Interviewer: The target is the bacterial thiamine biosynthesis protein ApbE: MYEKRFYREYMKPNDFINFTVIEQESDLHISAKCNLDKEAKQYLLKYREEIKDYASLHKDFYTSLIPLESSKNATELIKHMIQASSFAKVGPMATVAGAISQYVGLSLLQYTDEIIIENGGDIFIKTTHKKKILVYAGNSPFSNKIALSISPEDTPLGICTSAGKVGHSLSFGRADAIVVLSKDTLLADGVATAIGNMIVTSEDIHKGIAYGKSIEGIEGLLIIIDDKMGTWGNITFVQP

The starting design is a 72-residue minibinder: MTKKEKIVDLTLRILNLIGIYIEEEEIEKHSEEKLEDMLKGSLYLFKSLLKSDQEKEDLDAFKKEYEEIKKE

Predicted structure:
Amino acid sequence: MYEKRFYREYMKPNDFINFTVIEQESDLHISAKCNLDKEAKQYLLKYREEIKDYASLHKDFYTSLIPLESSKNATELIKHMIQASSFAKVGPMATVAGAISQYVGLSLLQYTDEIIIENGGDIFIKTTHKKKILVYAGNSPFSNKIALSISPEDTPLGICTSAGKVGHSLSFGRADAIVVLSKDTLLADGVATAIGNMIVTSEDIHKGIAYGKSIEGIEGLLIIIDDKMGTWGNITFVQP
Amino acid sequence: MTKKEKIVDLTLRILNLIGIYIEEEEIEKHSEEKLEDMLKGSLYLFKSLLKSDQEKEDLDAFKKEYEEIKKE
């Protein structure tokens, strides 16, 4: 079970409301101009069923830790998960939290022009105003000390997190926080997972940055372990 | 040095002192508005992590340097 780490209420409302939609392991925290809980639940169920249906026909989809080939029966969501995980060199399910955030978020943009969806630390954001995203890094001195400034012209944007020390995931890394920015939230999620498996000591920060930087579509990286941080790309630190 | 170059240099020095590693190129490429935001964020973060009287003096020196840069 993944613990919630970026769910701080730093999204100061400009007529925004917050609501939660839950289906089994998916726990979506949504900020929007109106209550879309019924629409969000409908799309969450739709995309979860697409994943379940595909996995019922492809035994290794849920379990693979490595890239898979798509089949001609794959939906657009499934093809995207397979492609993003292939670029990140991880299994398709490493992209699932980002996939749900992005696809539900894109679907809800039919009803509103701004949305923030957080699923287990994986954020899809579309906004017309600057927003701050708090960085939570467990017991690191950096935890809750900084926010990322997100400009509206850079959205829609995926902001995905991973950590080795925090949560109940099967990660083998030791990082306190890994944050990856991409216009493709599925790619950001897969890359955050991949980097998470690489970072054991602060000396591994350079390897994680080099890895994420090498992947086309990654726009920003932040890696925290203990009292050290590495960063690359479109990362702007501001006061929380 | 230009104003932008001074902002980049000051930001990098502050970040390195608090254990944040970034290539200078990754700071330089931003607009002046983003560079000033990054510098202000780095000053805030340095202040929030202070442990000693020496670091308090360092913060005051960094703030004075930024005020001088703004006059340009």
């Amino acid at each position: 079970m993944y613990e919630k780490r970026f769910y701080r209420e730093y999204m100061k409302p400009n007529d925004f409301i917050n609501f939660t939609v839950i289906e089994q392991e998916s726990d979506l925290h949504i900020s929007a101009k109106c209550n879309l809980d019924k629409e969000a639940k409908q799309y969450l169920l739709k995309y979860r069923e697409e994943i379940k249906d595909y996995a019922s026909l492809h035994k290794d989809f849920y379990t693979s830790l490595i890239p898979l080939e798509s089949s001609k029966n794959a939906t657009e969501l499934i093809k995207h998960m397979i492609q993003a995980s292939s670029f990140a060199k991880v299994g398709p399910m490493a992209t699932v939290a980002g996939a749900i955030s992005q696809y539900v978020g894109l679907s809800l943009l039919q009803y509103t022009d701004e949305i923030i969806i957080e699923n287990g630390g994986d954020i899809f954001i579309k906004t017309t105003h600057k927003k701050k995203i708090l960085v939570y890094a467990g017991n690191s001195p950096f935890s809750n000390k900084i926010a990322l400034s997100i400009s509206p012209e850079d959205t829609p944007l995926g902001i995905c997190t991973s950590a080795g020390k925090v949560g109940h995931s099967l990660s083998f890394g030791r990082a306190d926080a890994i944050v990856v920015l991409s216009k493709d939230t599925l790619l950001a999620d897969g890359v955050a997972t991949a980097i998470g498996n690489m970072i054991v000591t602060s000396e591994d920060i350079h390897k994680g940055i080099a890895y994420g930087k090498s992947i086309e579509g990654i726009e920003g990286l932040l890696i925290i372990i203990d009292d050290k941080m590495g960063t690359w790309g479109n990362i702007t630190f501001v006061q929380p | 040095m230009t104003k932008k170059e001074k902002i980049v240099d000051l930001t990098l020095r502050i970040l390195n002192l608090i254990g944040i590693y970034i290539e200078e190129e990754e700071i330089e490429k931003h607009s002046e508005e983003k560079l000033e935001d990054m510098l202000k964020g780095s000053l805030y973060l340095f202040k929030s992590l202070l442990k000693s009287d020496q670091e308090k003096e360092d913060l005051d020196a960094f703030k004075k340097e930024y005020e001088e840069i703004k006059k340009e």

Designer: The structures and binding effects, however plausible, are predictions rather than measurements.

Interviewer: Are E26L and Y44T together bad news for binding?

Designer: Neither good nor bad, as predicted, so the starting design remains the template. Binder Leu26 loses glutamate's hydrogen bonds to target Trp232 and Gly233, and Thr44 keeps target Gln239 but not Pro240. New contacts from binder Glu23, including a backbone hydrogen bond to target Thr231, may compensate.

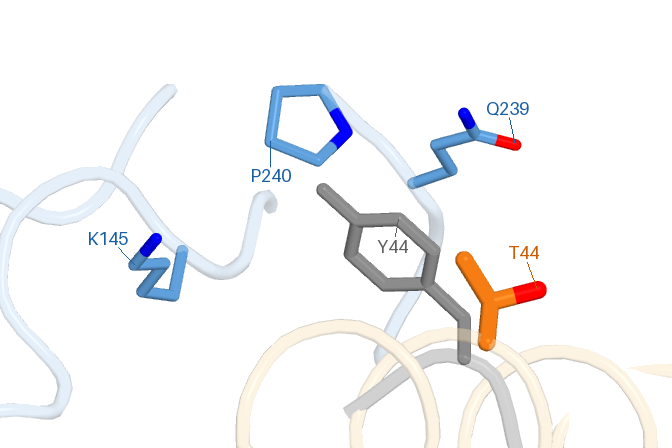
Y44T near target Lys145, Gln239 and Pro240, with the old side chain gray, the new one orange and target residues blue. Only one of the repeated predictions is pictured each time, with dashes for its possible hydrogen bonds; only those that persist from model to model count as bonds in the text.

Interviewer: Would I22V with L45K be a step backward?

Designer: Yes, predicted binding worsens sharply, and no reliable pose emerges. Binder Ile22 lay against target Thr231, and Leu45, in helix 3, against target Phe142 and Ile146. A charge on that greasy patch is a plausible cause, though the swaps aren't separated.

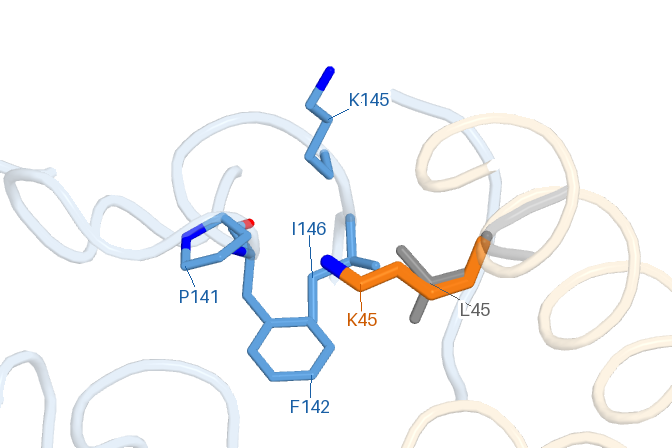
L45K laid onto the template's pose, near target Pro141, Phe142, Lys145 and Ile146.

Interviewer: What is the net effect of Y21R with E33N?

Designer: A predicted loss. Binder loop residue 21 keeps its backbone hydrogen bonds to target Met229 and Thr231, while residue 33 loses only a glancing contact with target Lys130. The contacts don't readily explain it.

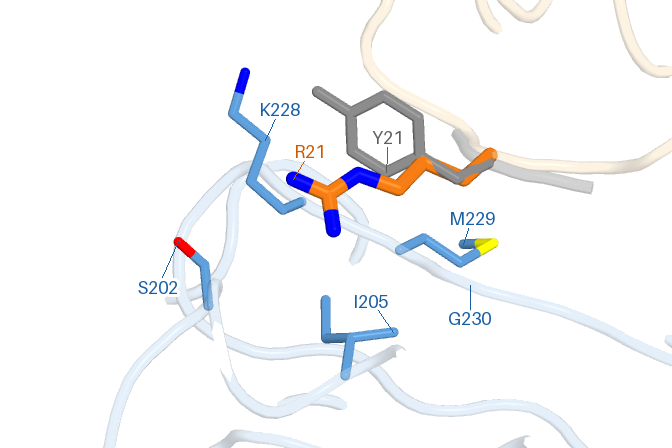
Y21R near target Lys228, Met229 and Gly230.

Interviewer: Is E23H with L45F bad news?

Designer: Yes, very bad for predicted binding. The swaps remove binder Glu23's salt bridge to target Lys213 and alter the side chain facing target Phe142 and Ile146. The variant can't be placed with confidence, and neither swap can be singled out.

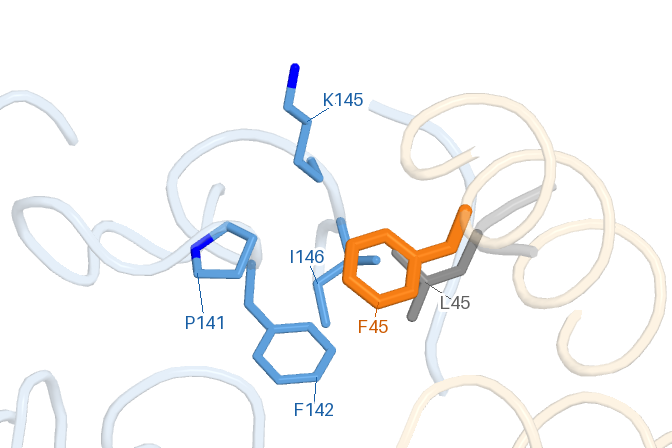
L45F near target Pro141, Phe142, Lys145 and Ile146.

Interviewer: Would I18Y with I20M set the binder back?

Designer: Yes, modelled binding falls steeply, leaving the pose uncertain. Binder Ile18, in helix 1, only grazed target Phe142 and Asp227, while loop residue Ile20 nestled against target Phe142 and Met229. Larger or longer side chains may not fit this corner.

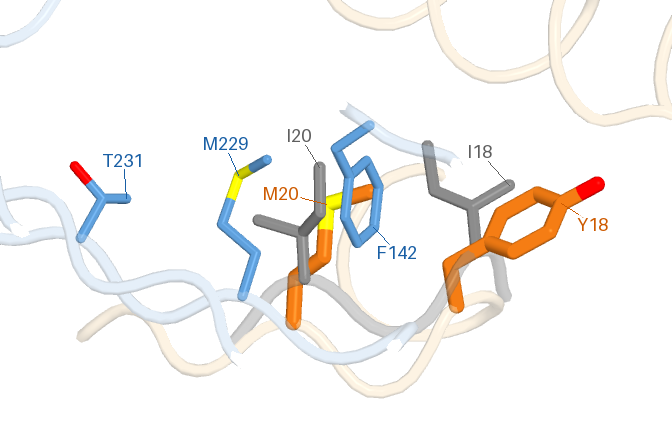
I18Y and I20M near target Phe142, Met229 and Thr231.

Interviewer: What do E23M and E33Q do on balance?

Designer: They lower predicted binding. The binder loses Glu23's salt bridge to target Lys213 and Glu33's faint contact with target Lys130. Neither uncharged replacement finds a lasting partner.

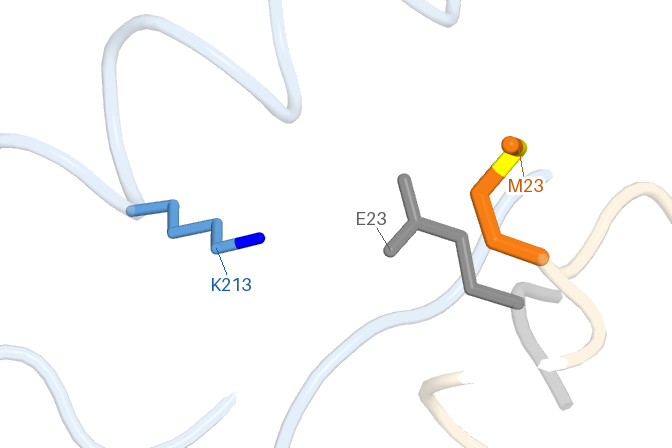
E23M near target Lys213.

Interviewer: Is E23M alone bad news?

Designer: Yes, it is enough to weaken predicted binding. Methionine cannot pair with the charge of target Lys213, which probably explains the loss, despite a new contact between binder Asp37 and target Val238.

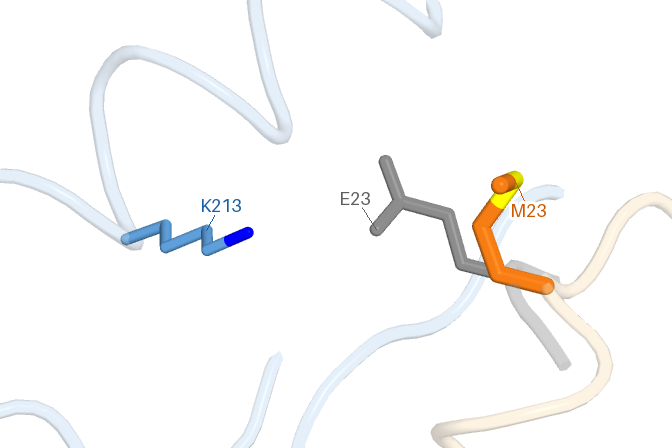
The single swap E23M near target Lys213.

Interviewer: Would E26K with H30Q be a step backward?

Designer: More like standing still, in the predictions, so the template stays. Binder Lys26 rests on target Trp232 without glutamate's hydrogen bonds, and Gln30, like histidine, only skims the target near Gly233. A new backbone hydrogen bond from binder Glu23 to target Thr231 may offset the loss.

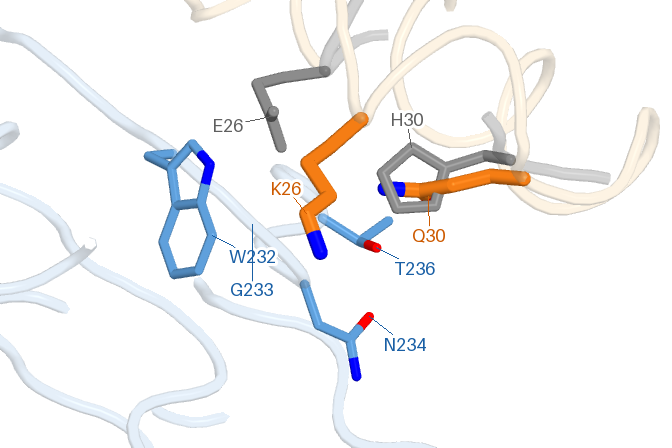
E26K and H30Q near target Trp232, Gly233, Asn234 and Thr236.

Interviewer: What is the net effect of H30K?

Designer: A large predicted gain, and this becomes the template. Where histidine brushed target Gly233 and Asn234, the binder's loop now hydrogen-bonds to the backbone of target Ile235. Lysine's long reach and terminal amine probably suit an exposed carbonyl there. Binder Ile20 and Met38 also gain contact with target Phe237.

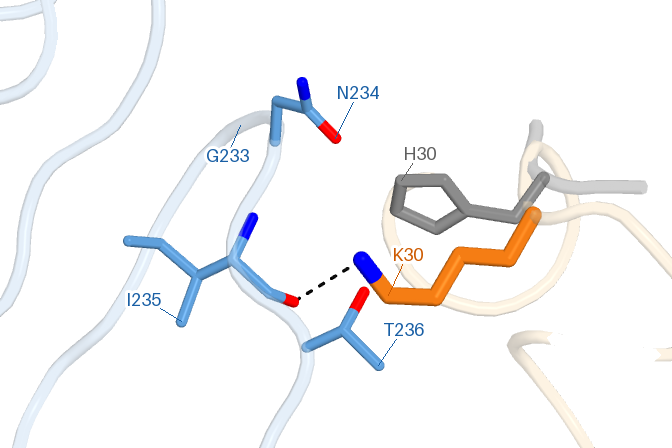
H30K near target Gly233, Asn234, Ile235 and Thr236.

Interviewer: Is D37F bad news for binding?

Designer: Yes, according to the predictions. Binder Asp37, in helix 3, touched target Val238 and formed a salt bridge with target Lys130. Phenylalanine touches both, but its packing apparently can't replace the charge pair.

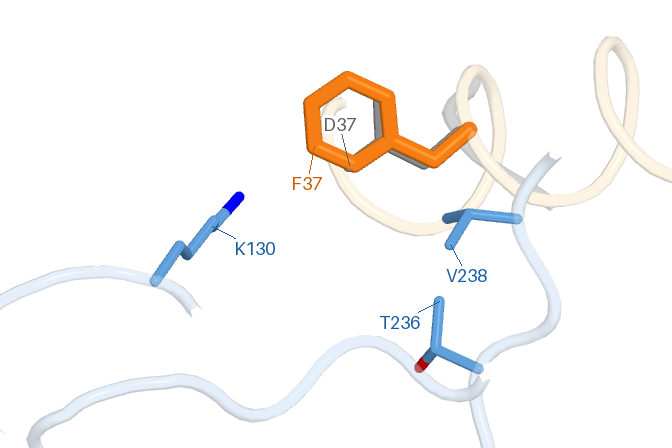
D37F near target Lys130, Thr236 and Val238.

Interviewer: Would I20V with Y21S be a step backward?

Designer: No, a predicted step forward, and both join the template. Binder Val20 keeps target Phe142, Met229 and Phe237. Ser21 gives up tyrosine's contact with target Lys228 but retains the backbone hydrogen bonds, and binder Leu15 now reaches target Phe237. Smaller side chains may help the loop settle, though either swap could be responsible.

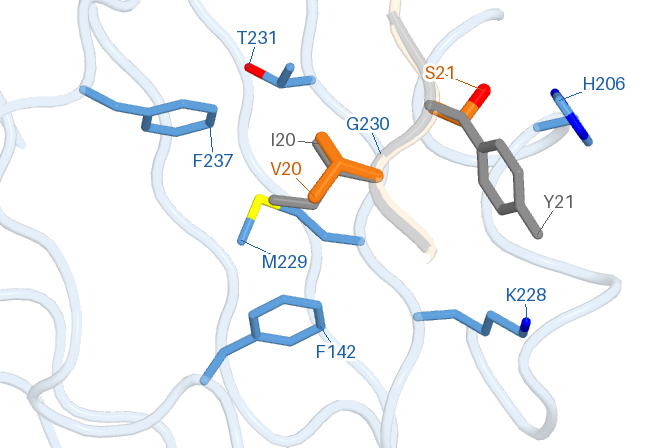
I20V and Y21S near target Phe142, Lys228, Met229, Thr231 and Phe237.

Interviewer: Where do E26S and L45F leave binding?

Designer: With no net predicted change, so neither is kept. Binder Ser26 holds target Gly233 but releases Trp232. Phe45 adds target Met229 to leucine's contacts, while binder Val20 loses target Phe142. Phenylalanine can evidently fit in this setting, with gains and losses seeming to cancel.

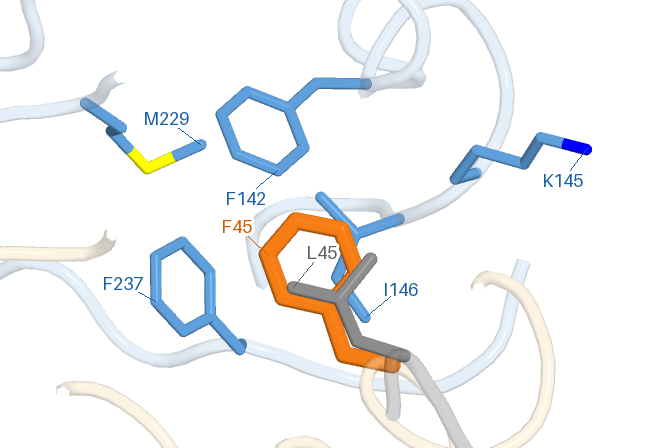
L45F near target Phe142, Lys145, Ile146, Met229 and Phe237.

Interviewer: Are D37Y and L45M bad news?

Designer: Yes, computed binding weakens. Binder Met45 adds a contact with target Phe237, but Tyr37 keeps only target Val238, losing the salt bridge to Lys130. That echoes D37F and suggests the missing charge matters, although Met45 may contribute.

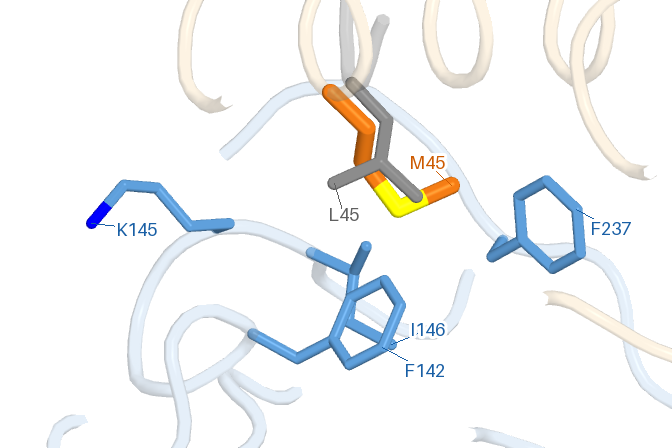
L45M near target Phe142, Lys145, Ile146 and Phe237.

Interviewer: Would K40E be a setback?

Designer: No, predicted binding stands still, as does the template. Neither side chain at this helix 3 position steadily touches the target, which probably explains why reversing the charge matters so little.

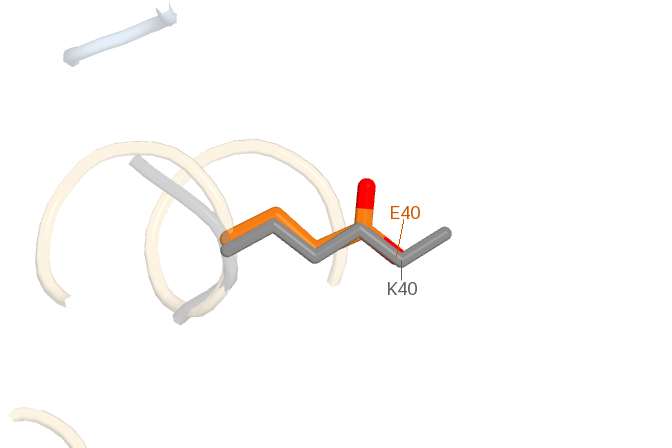
K40E, with no target residue close enough to be drawn.

Interviewer: What is the net effect of M38Y?

Designer: A large predicted loss. Tyrosine, in binder helix 3, meets target Thr236 and Phe237 as methionine did. However, binder Leu15 and Val20 both lose Phe237, and binder Lys34 loses its hydrogen bond to target Asn234. The rigid ring may wedge its neighbours away.

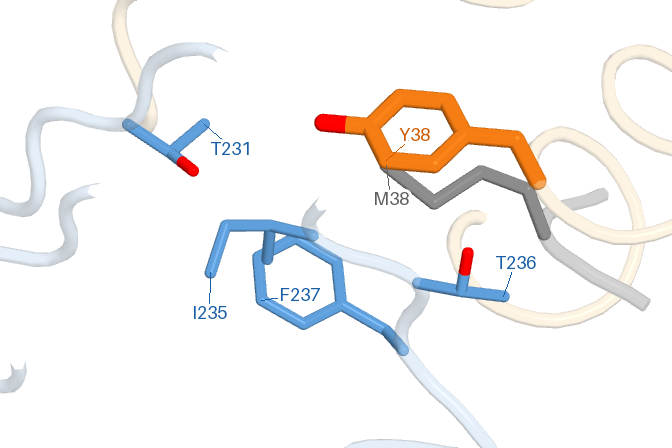
M38Y near target Thr231, Ile235, Thr236 and Phe237.

Interviewer: Is I18A with G41A bad news?

Designer: No, it's good news for predicted binding, and both enter the template. Binder Ala18 stays as peripheral as isoleucine was. In helix 3, Ala41 sits against target Phe237 and Val238, which glycine hardly reached. Its methyl may fill a gap and steady the helix, but the swaps aren't separated, and some contacts go, including binder Val20's with Phe237.

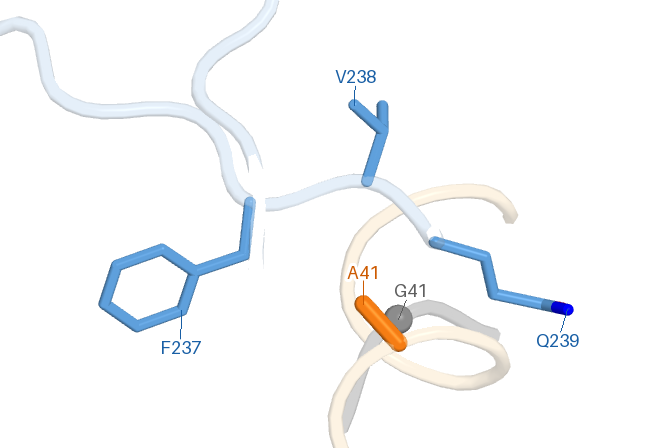
G41A near target Phe237, Val238 and Gln239.

Interviewer: Would K30S be a step backward?

Designer: Yes, modelled binding worsens. Binder Lys30 was hydrogen-bonded to the backbone of target Gly233 and Ile235, and serine seems too short to reach. Binder Leu15 also loses target Phe237, and Met38 loses target Thr236.

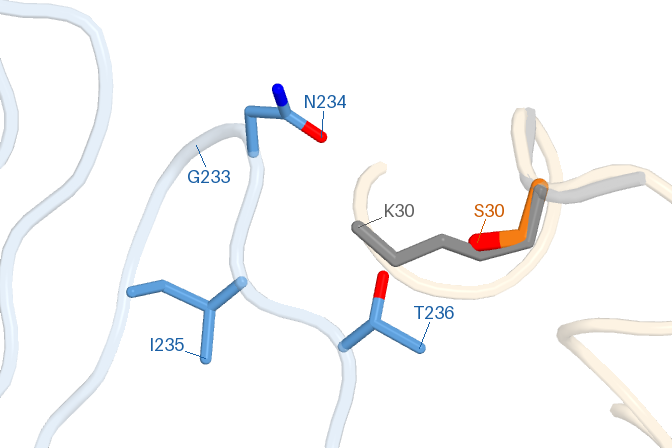
K30S near target Gly233, Asn234, Ile235 and Thr236.

Interviewer: What do K34Q and S48E add up to?

Designer: No net predicted effect, so the template is unchanged. In binder helix 3, Gln34 touches target Thr236 as lysine did, and Glu48 adds a salt bridge to serine's contact with target Lys145. That pairing may only just repay the cost of shedding water.

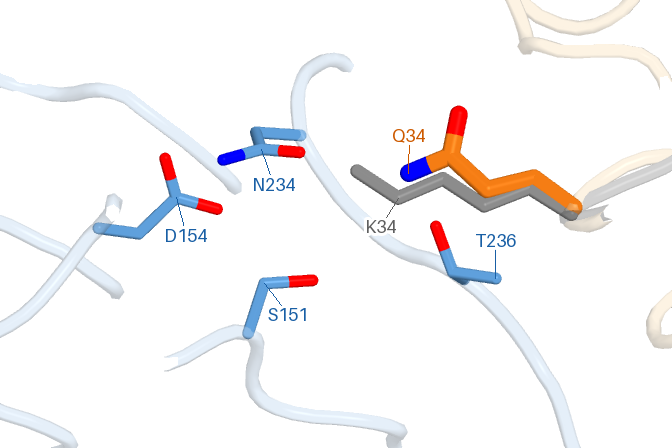
K34Q near target Ser151, Asp154, Asn234 and Thr236.

Interviewer: Which design comes out best overall?

Designer: The one carrying I18A, I20V, Y21S, H30K and G41A. Its interface is confidently modelled, and it is predicted to bind far better than the start: MTKKEKIVDLTLRILNLAGVSIEEEEIEKKSEEKLEDMLKASLYLFKSLLKSDQEKEDLDAFKKEYEEIKKE

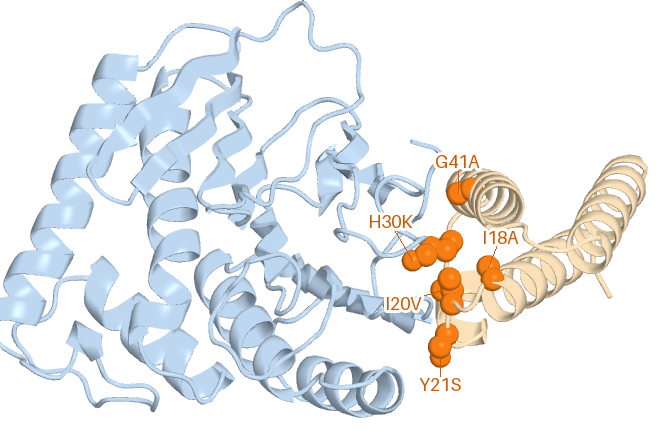
The whole final complex, with the target pale blue, the binder pale orange and the side chains that differ from the start as orange spheres.

Interviewer: What does this target want from a binder?

Designer: The predictions favor a binder that grips the backbone of the target's C-terminal stretch. Binder Gly19 and Ser21 pair with target Met229, and Ser21 also with Thr231, all through the backbone, so no large side chain seems necessary there. Binder Lys30 reaches the backbone of target Gly233 and Ile235. It gives the clearest single gain, and histidine and serine both do worse.

They also favor closely fitted, modest hydrophobic side chains around two target phenylalanines. Binder Leu15, Met38 and Ala41 gather around Phe237, while binder Val20, Leu45 and Leu49 cover Phe142. Acidic residues are preferred near target Lys213 and Lys130, since every variant replacing binder Glu23, Glu33 or Asp37 fares worse. Of those three, though, only Glu33 forms a salt bridge in the final model, with target Lys130.

Interviewer: And what should a binder avoid?

Designer: The predictions argue against removing those acids, shortening Lys30 or putting tyrosine at binder position 38. Less certainly, because the evidence comes from paired swaps, they disfavor a charge at 45 and larger or longer side chains at 18 and 20. Binder positions 26, 34, 40, 44 and 48 tolerate the swaps tried, but an extra contact does not by itself ensure better predicted binding.